# An antibody Fv against the helical face of a short-chain dehydrogenase

The starting design is an antibody Fv whose heavy chain (HC) and light chain (LC) loops lie along one helix of its target, an SDR family NAD(P)-dependent oxidoreductase from Bacteroidota, possibly represented by a single domain. All structures and binding verdicts here come from computation, and none from experiment.

Target: MKNVLVTGANKGIGFEVAKQLAELGYFVFLGCRDLKKGLEAVDSLKELDILNVEALKIDVSDLASVREAASVLTSKIEVLDVLINAGSLESR

Starting design: VH: EVQLVESGGGLVQPGGSLRLSCSASGFTFSNYSMHWVRQVPGKGLVWISFTSHLGSRTAYADSVRGRFIISRDNAKNTLYLEMNNLRGEDTAVYYCARLAGSENDWGQGTLVTVSS VL: DIQLTQSPDSLAVSLGERATINCKSSQSLLYGFSDYSALNWYQQRPGQPPRLLIHWASFRASGVPDRFSGSGFGTDFTLTITSLQAEDVAIYYCQQGLNNSITFGQGTKLEIK

This is the structural model for those sequences.
Amino acid sequence: MKNVLVTGANKGIGFEVAKQLAELGYFVFLGCRDLKKGLEAVDSLKELDILNVEALKIDVSDLASVREAASVLTSKIEVLDVLINAGSLESR
Amino acid sequence: EVQLVESGGGLVQPGGSLRLSCSASGFTFSNYSMHWVRQVPGKGLVWISFTSHLGSRTAYADSVRGRFIISRDNAKNTLYLEMNNLRGEDTAVYYCARLAGSENDWGQGTLVTVSS
Amino acid sequence: DIQLTQSPDSLAVSLGERATINCKSSQSLLYGFSDYSALNWYQQRPGQPPRLLIHWASFRASGVPDRFSGSGFGTDFTLTITSLQAEDVAIYYCQQGLNNSITFGQGTKLEIK
């Protein structure tokens, strides 16, 4: 199974990219700064029968946050196949 | 404003049938799974049935499996529950619900009474 | 089936005091391999439909006062109500939403002492 991280994935273009990759059969980590919004995105995708997703707290502007996210991913997957940085600068 | 309005409740004899409807507005109905939850007066909430956003997947509580049929018409923004072979223990208030994380909405409920 | 057991079945608490309601799940409510639990709390006041208070174990729903908080992990969860007010008289339910099949706890009735 191929694993994807999409940052800024809780809304807008990032959310749509994550949704389409999940529909194609990738396992998608929904990266967002605000975990609550990430979990809301998981809820929305669940309602569309899209279950191959998981929220990941990540702020791409914060090195400590990036390191923590990398540690979480290393504990869950051996390979991250695709990284898409979709919208960290658009969020508040 | 999200609204869910149940209708079709009433008095029915044991062994009878009844069809409940739930009219939905204020959200994109076809993007959400929908649920029926019932509550015997004075008792707790009991989940009954679920249908996926396009109606392709359904699930039922054991107590109603084989007797109740959940369905939806996305063109009419309406959820249905066909209740067959009704029994006294089916007497309850029936709620239509959207249970989508923080997007959580319930109707006022419709009373179904199964009595001779 | 995932079973949810609440404790206590009922409690009476004085106005302004703290109420604590527990919910125990027969199996883990962790979503996927995450640290996030798919556990919700509802309030049902007399004559009203249920109202969501807490989702994902600890996130307050919109419009829910700060005196309501949720905590817990995996199988053990707690709803805490501080500064209890008269309008908090209700039955409280936990609910799991881990998969397509939903389960509610049996309910906990909260009264003013």
């Amino acid at each position: 199974m191929k694993n994807v991280l999409v940052t800024g994935a809780n809304k807008g273009i990032g959310f749509e990219v994550a949704k389409q990759l999940a529909e194609l059969g990738y396992f998608v980590f929904l990266g967002c700064r605000d975990l609550k919004k990430g979990l809301e995105a998981v809820d929305s995708l669940k309602e569309l029968d899209i279950l191959n997703v998981e929220a990941l707290k990540i702020d791409v502007s914060d090195l400590a946050s990036v390191r923590e996210a990398a540690s979480v991913l290393t504990s869950k997957i051996e390979v991250l196949d695709v990284l898409i940085n979709a919208g960290s600068l658009e969020s508040r | 404003e999200v609204q869910l309005v149940e209708s079709g409740g009433g008095l029915v004899q044991p062994g009878g049938s009844l069809r409940l409807s739930c009219s939905a507005s204020g959200f994109t109905f076809s993007n959400y799974s929908m649920h029926w939850v019932r509550q015997v007066p004075g008792k707790g909430l009991v989940w009954i049935s679920f249908t996926s956003h396009l109606g392709s997947r359904t699930a039922y509580a054991d107590s109603v499996r084989g007797r109740f049929i959940i369905s939806r018409d996305n063109a009419k923004n309406t959820l249905y529950l066909e209740m067959n072979n009704l029994r006294g223990e089916d007497t309850a208030v029936y709620y239509c619900a959207r249970l989508a994380g923080s997007e959580n909405d319930w109707g006022q409920g419709t009373l179904v009474t199964v009595s001779s | 089936d995932i079973q949810l057991t609440q404790s206590p079945d009922s409690l009476a608490v004085s106005l302004g005091e703290r109420a604590t309601i527990n919910c125990k799940s027969s199996q883990s409510l962790l979503y996927g391999f995450s640290d996030y639990s798919a556990l919700n709390w509802y309030q049902q006041r007399p004559g009203q439909p249920p109202r969501l208070l807490i989702h994902w174990a600890s996130f307050r729903a919109s419009g829910v006062p700060d005196r309501f908080s949720g905590s817990g992990f995996g199988t053990d969860f707690t709803l805490t109500i501080t500064s209890l007010q008269a309008e908090d008289v209700a039955i409280y339910y936990c609910q799991q939403g881990l998969n397509n099949s939903i389960t509610f706890g049996q309910g906990t009735k909260l009264e003013i002492k």

Numbering runs sequentially along each chain. Binder residues are marked HC or LC, and unmarked residues are the target's.

The heavy chain covers the end of the helix. HC Tyr32 and HC Ala100 flank Glu47, which hydrogen-bonds to HC Ser33, while HC Asn31 and HC His53 rest on Leu48. In the following loop, Asp49 pairs with HC Arg57. Further back along the helix, LC Tyr31, LC Tyr36, LC Trp56 and LC Phe59 cover a hydrophobic strip of Leu35, Leu39 and Val42.

## 1. HC 33, 99 and 100

With threonine in place of HC Ser33, glutamine in place of HC Leu99 and glycine in place of HC Ala100, the mutant is far less likely to bind, by the model. All three original residues border Glu47, so its surroundings may be disrupted, but no reliable complex emerges to show how.

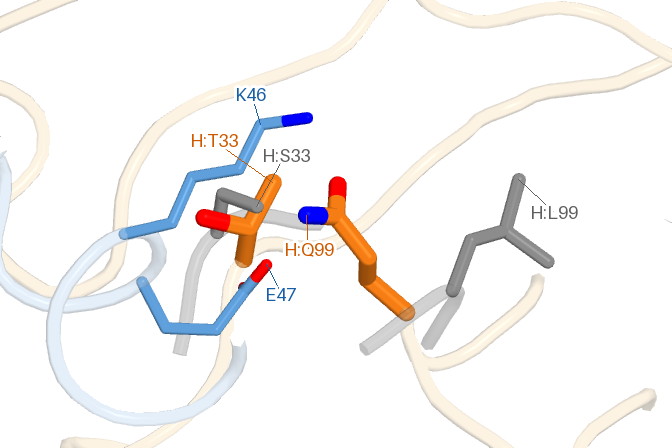
Threonine at HC 33 and glutamine at HC 99 are overlaid on the earlier pose near Lys46 and Glu47, with old side chains gray, new ones orange and target residues blue. Each close-up shows one of several predicted models, with close polar atoms joined by dashes; the description keeps to bonds found in a majority of the models.

## 2. HC 57, LC 36 and LC 59

Tyrosine in place of HC Arg57, arginine in place of LC Tyr36 and leucine in place of LC Phe59 greatly reduce predicted binding. The edits remove the salt-bridge partner of Asp49 and two rings covering Leu39. The mutant has no dependable pose, and their effects cannot be separated.

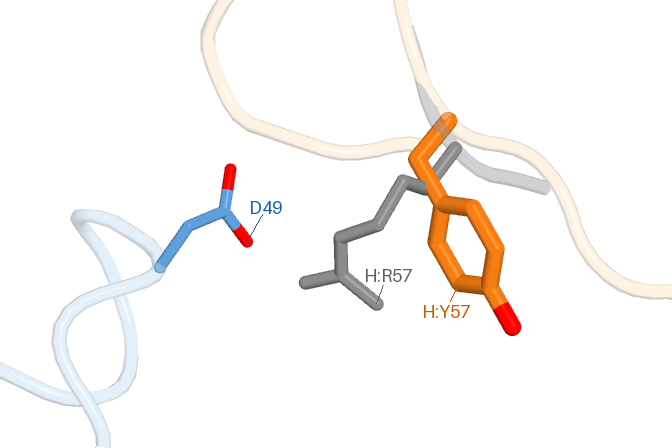
Tyrosine at HC 57 is overlaid on the earlier pose beside Asp49.

## 3. HC 103

Phenylalanine in place of HC Glu103, in CDR-H3, is predicted to improve binding. The glutamate only grazes Ser44, whereas the ring lies against Glu40, Asp43 and Ser44, and HC Ser102 gains a backbone hydrogen bond to Asp43. Added packing and the removal of negative charge beside an acidic patch probably outweigh hydrogen bonds lost at Asp49 and Lys76. This mutant becomes the current lead.

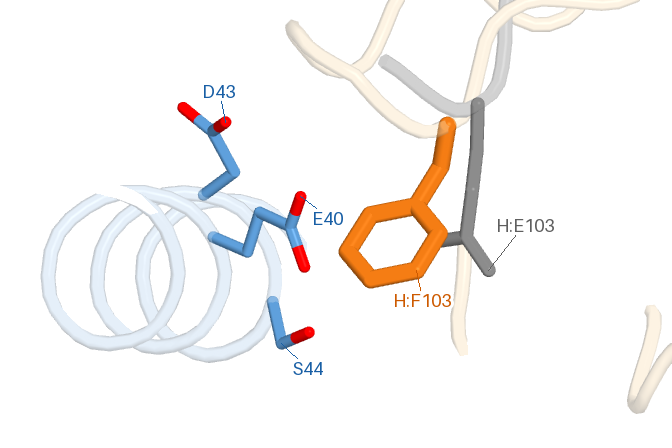
Phenylalanine replaces glutamate at HC 103, near Glu40, Asp43 and Ser44.

## 4. HC 99, LC 34 and LC 36

A mutant with asparagine in place of HC Leu99, tyrosine in place of LC Ser34 and phenylalanine in place of LC Tyr36 comes out far behind in the prediction. The model cannot place it convincingly. Crowding at Glu54, where the small serine sits, is one possible cause among several.

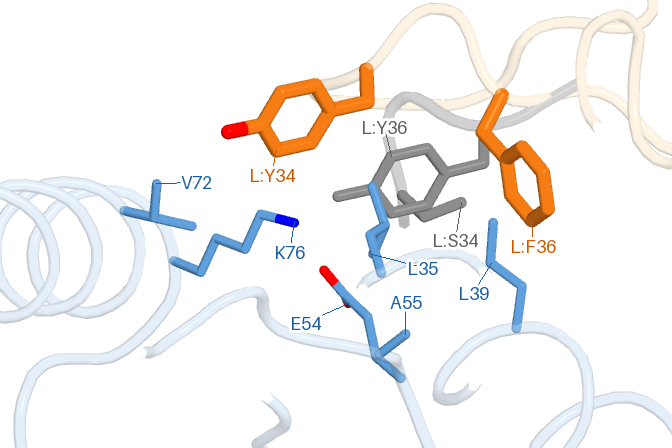
Tyrosine at LC 34 and phenylalanine at LC 36 are overlaid on the earlier pose near Leu35, Leu39 and Glu54.

## 5. HC 100

With asparagine in place of HC Ala100, the Fv is predicted to bind more weakly. The amide adds hydrogen bonds to Glu47 and the Asp43 backbone, but HC Phe103 leaves Glu40 and LC Trp56 leaves Val42. The new bonds seem to come at the expense of neighbouring packing.

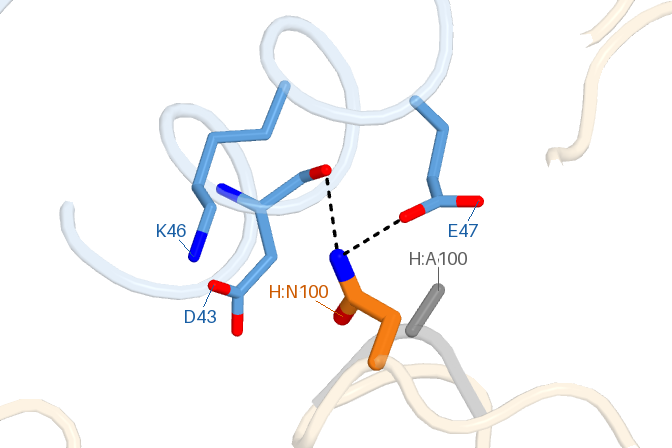
Asparagine at HC 100 is shown with Asp43, Lys46 and Glu47.

## 6. HC 53, 102 and 103

Asparagine in place of HC His53, with lysine in place of both HC Ser102 and HC Phe103, is predicted to impair binding. HC Asn53 still rests on Leu48, and HC Lys102 forms a salt bridge with Glu40. However, the backbone bond to Asp43 disappears and HC Lys103 finds no stable partner. Complementary charge appears insufficient in this combination.

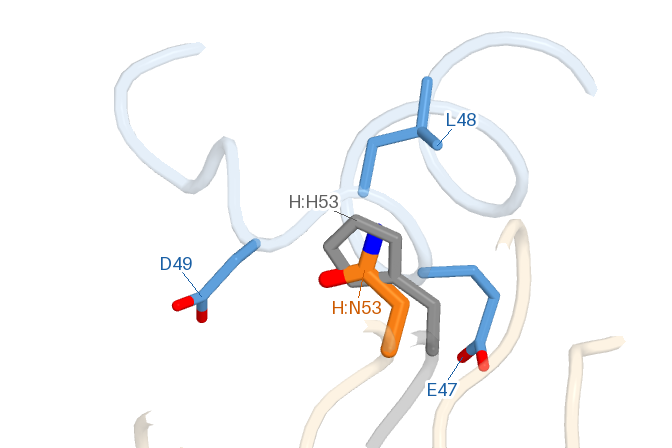
Asparagine at HC 53 is shown with Glu47, Leu48 and Asp49.

## 7. LC 36 and 98

Predicted binding is sharply reduced by arginine in place of LC Tyr36 and glutamate in place of LC Leu98. No credible pose results. One edit brings charge to Leu35 and Leu39, and the other brings it to a position whose backbone bonds to Lys46, close to acidic residues. Either could be costly.

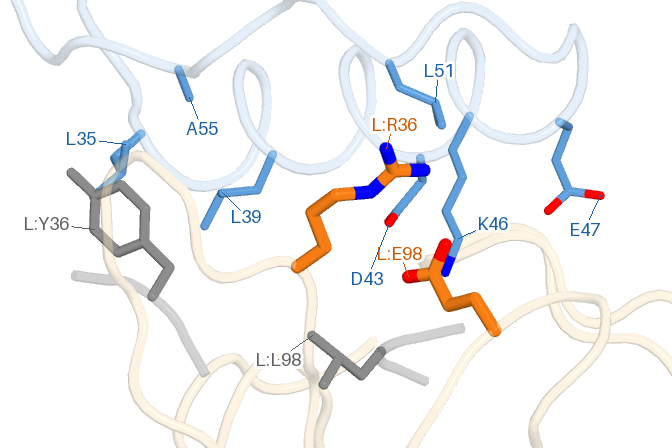
Arginine at LC 36 and glutamate at LC 98 are overlaid on the earlier pose near Leu35, Leu39, Asp43 and Lys46.

## 8. HC 100

Valine in place of HC Ala100 comes out behind in the prediction. It touches Asp43 as well as Glu47, but HC Ser102 and HC Phe103 both lose Glu40. As with asparagine, a side chain larger than alanine seems to disturb the seating of CDR-H3.

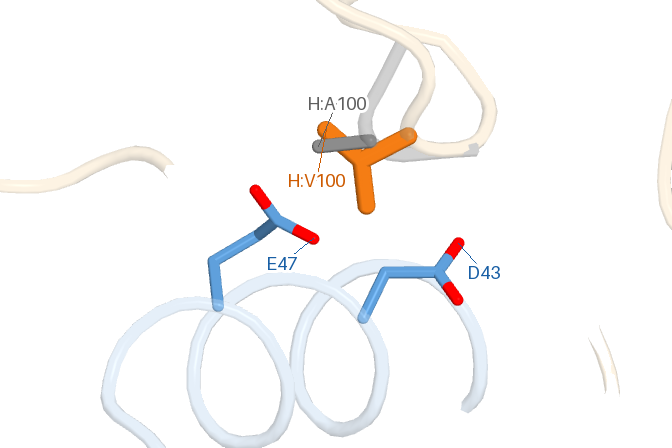
Valine at HC 100 is shown with Asp43 and Glu47.

## 9. LC 34

Asparagine in place of LC Ser34 makes the Fv less likely to bind, by the model. The serine's packing on Glu54 gives way to a glancing contact. LC Phe33 gains contacts nearby, but CDR-H3 loses several with Glu40 and Asp43, suggesting that the larger residue shifts the whole Fv.

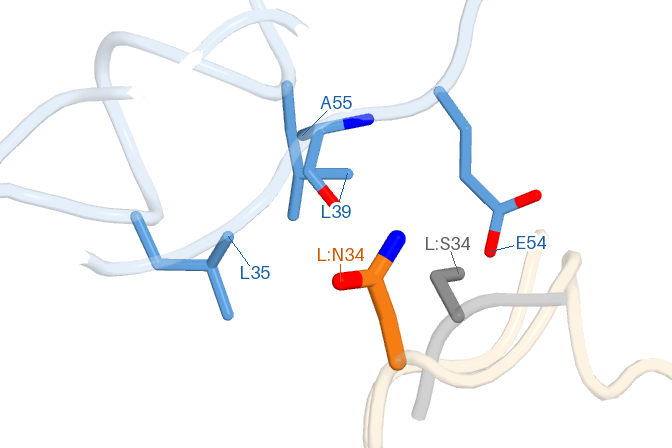
Asparagine at LC 34 is shown near Glu54 and Ala55, with the old binder overlaid on the new pose.

## 10. LC 36

Isoleucine in place of LC Tyr36 reduces predicted binding. It still meets Leu35 and Leu39, yet CDR-H3 again loses contacts with Glu40 and Asp43. Hydrophobicity alone appears inadequate here, and the tyrosine's shape may help set the binder's angle.

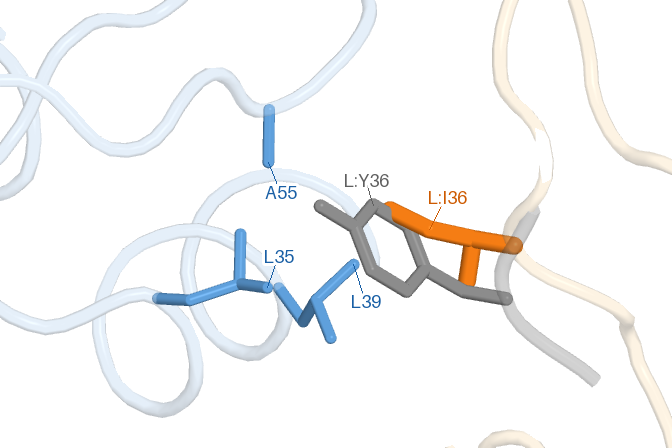
Isoleucine at LC 36 is shown with Leu35, Leu39 and Ala55.

## 11. LC 97

Glutamate in place of LC Gly97 is predicted to impair binding. The backbone hydrogen bond to Lys46 survives, but the new carboxylate lies close to Asp43, and HC Phe103 loses Ser44. Repulsion between the two acids is a likely cause.

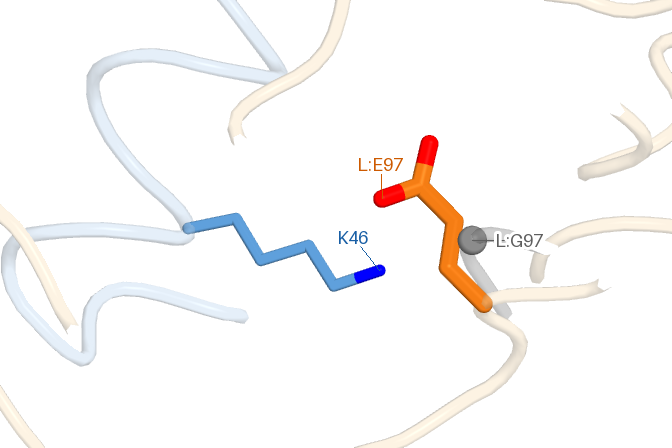
Glutamate at LC 97 is shown with Lys46.

## 12. HC 57

With asparagine in place of HC Arg57, predicted binding is essentially unchanged. The salt bridge to Asp49 vanishes and nothing replaces it, implying that this pair contributes little. The current lead keeps its arginine.

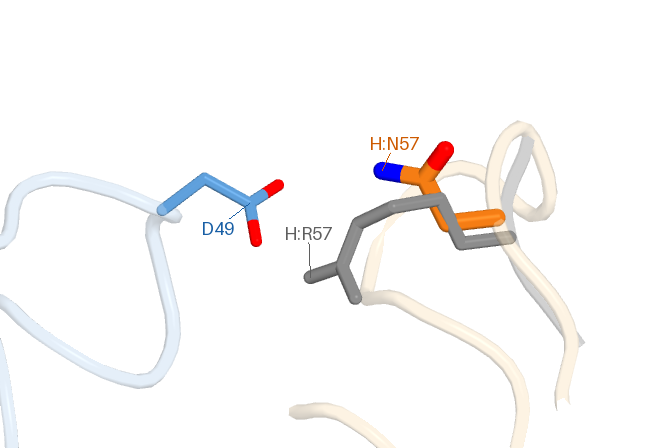
Asparagine at HC 57 is shown with Asp49.

## 13. LC 33

Tryptophan in place of LC Phe33 comes out about level in the prediction. The phenylalanine only brushes Glu54 and Lys76, while the larger ring settles on Lys76 and Ile77. This extra contact away from the main helix brings no evident benefit, and the edit is not kept.

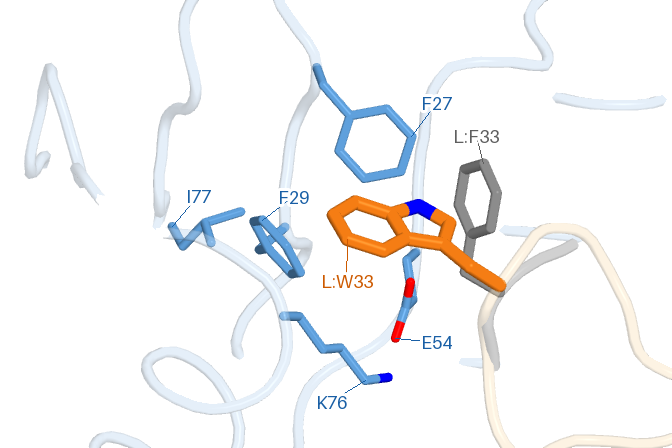
Tryptophan at LC 33 is shown with Glu54, Lys76 and Ile77.

## 14. HC 103 and LC 38

With lysine in place of HC Phe103 and valine in place of LC Ala38, the mutant is predicted to bind more tightly. The contacts do not explain this: the lysine only grazes Ser44, the valine only grazes Lys46, and HC Ser102 loses its backbone bond to Asp43. The lysine may suit the acidic surroundings, or the valine may support CDR-L1. Both enter the current lead.

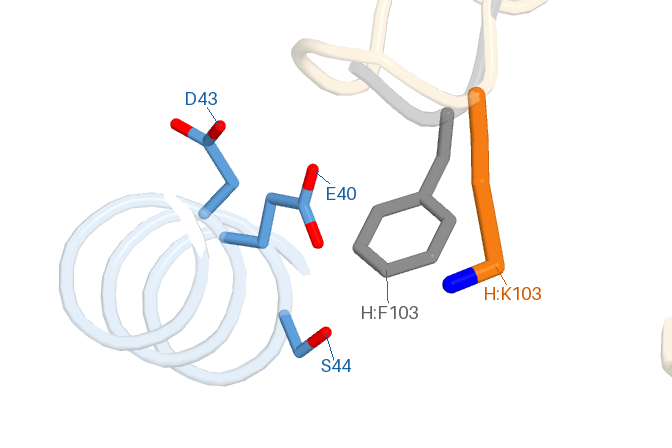
Lysine at HC 103 is shown with Glu40, Asp43 and Ser44.

## 15. HC 103 and LC 35

Phenylalanine in place of HC Lys103 and glutamate in place of LC Asp35 leave predicted binding about the same. The ring regains Glu40 and Asp43, and the HC Ser102 backbone bond returns. LC Glu35 forms a salt bridge with Lys76 but also approaches Glu54, so gains and repulsion may cancel. Neither edit is retained.

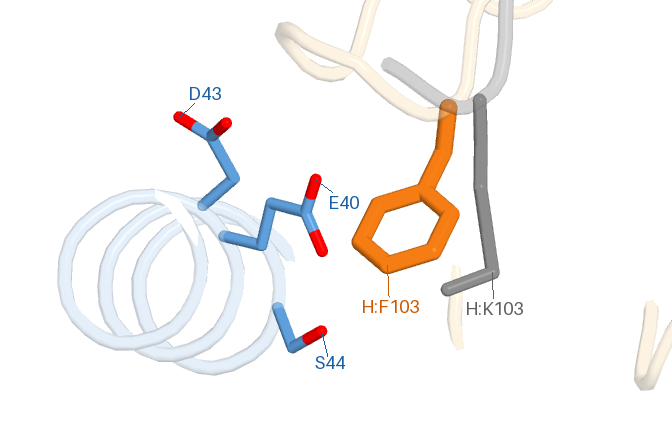
Phenylalanine replaces lysine at HC 103, near Glu40, Asp43 and Ser44.

## 16. HC 31, LC 34 and LC 56

Phenylalanine in place of HC Asn31, histidine in place of LC Ser34 and leucine in place of LC Trp56 give a mutant predicted to bind much more weakly, with no trustworthy pose. Leucine cannot reproduce the tryptophan's hydrogen bond to Asp43 and offers less surface to Leu39 and Val42. Added bulk at Leu48 or Glu54 could also be responsible.

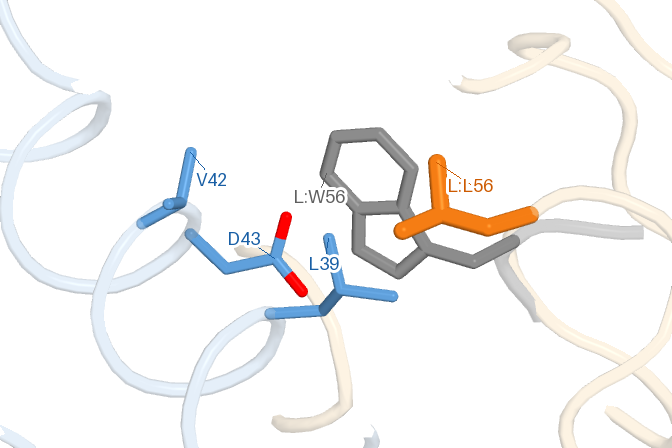
Leucine at LC 56 is overlaid on the earlier pose near Leu39, Val42 and Asp43.

## 17. HC 33

Predicted binding is reduced by asparagine in place of HC Ser33. The backbone hydrogen bond to Glu47 persists, but the side-chain bond becomes simple packing. The serine's short hydroxyl probably meets this glutamate at a geometry that the amide cannot match.

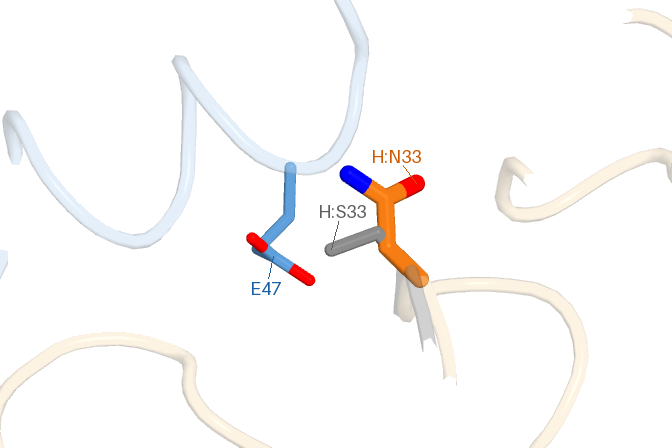
Asparagine at HC 33 is shown with Glu47.

## 18. HC 56, HC 103 and LC 102

Glycine in place of HC Ser56, phenylalanine in place of HC Lys103 and alanine in place of LC Ile102 together come out ahead in the prediction. The ring rests on Asp43, HC Ser102 recovers its backbone bond there, and HC His53 bonds to the Glu47 backbone. Neither HC 56 nor LC 102 makes lasting target contact before or after, so they may act through loop shape, though no single edit can be credited. All three are carried forward.

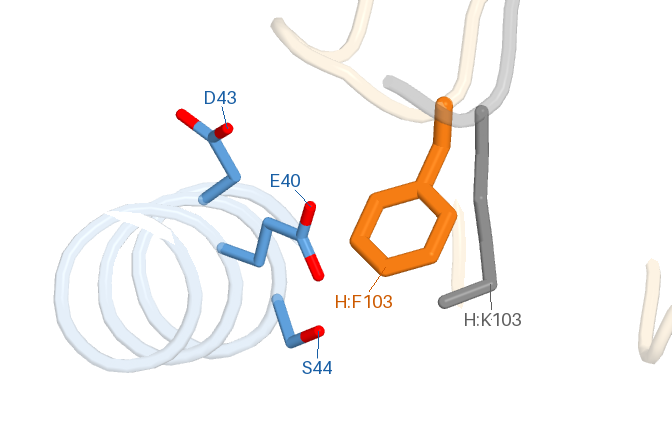
Phenylalanine in place of HC Lys103 is shown with Glu40, Asp43 and Ser44.

## What the target favors

Mutant 18 is the best design overall, with a confidently modelled interface and predicted binding far better than at the start. It differs from the starting design by HC Gly56, HC Phe103, LC Val38 and LC Ala102.

Final design: VH: EVQLVESGGGLVQPGGSLRLSCSASGFTFSNYSMHWVRQVPGKGLVWISFTSHLGGRTAYADSVRGRFIISRDNAKNTLYLEMNNLRGEDTAVYYCARLAGSFNDWGQGTLVTVSS VL: DIQLTQSPDSLAVSLGERATINCKSSQSLLYGFSDYSVLNWYQQRPGQPPRLLIHWASFRASGVPDRFSGSGFGTDFTLTITSLQAEDVAIYYCQQGLNNSATFGQGTKLEIK

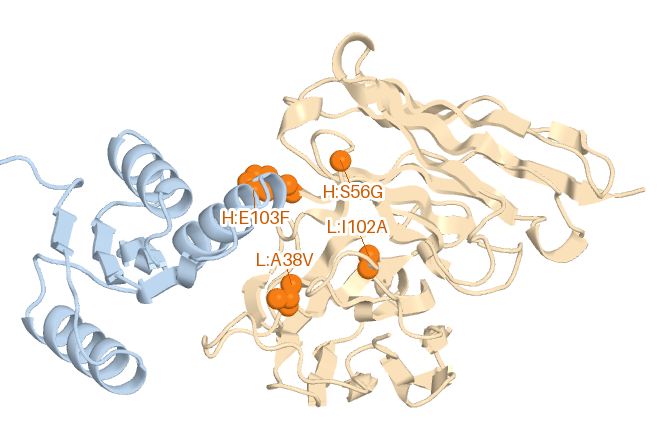
The final complex is shown with the target pale blue, the binder pale orange and the side chains that differ from the start as orange spheres.

The predictions favor a binder that follows the helix from Leu35 to Leu48. Its hydrophobic strip suits aromatic side chains, with tyrosine preferred to isoleucine at LC 36. LC Trp56 and LC Phe59 also cover the strip, although neither is tested alone. Glu47 is best served by small residues, namely a hydrogen-bonding serine at HC 33 and alanine at HC 100, and Glu54 by serine at LC 34. Beside Glu40 and Asp43, phenylalanine at HC 103 is favored over glutamate, and lysine is acceptable in at least one combination.

The predictions disfavor added bulk at HC 33, HC 100 and LC 34, and acidic side chains near Asp43, as at LC 97. The salt bridge at Asp49 and extra packing at Lys76 appear optional, and a new contact seems unhelpful if it loosens CDR-H3 from the helix.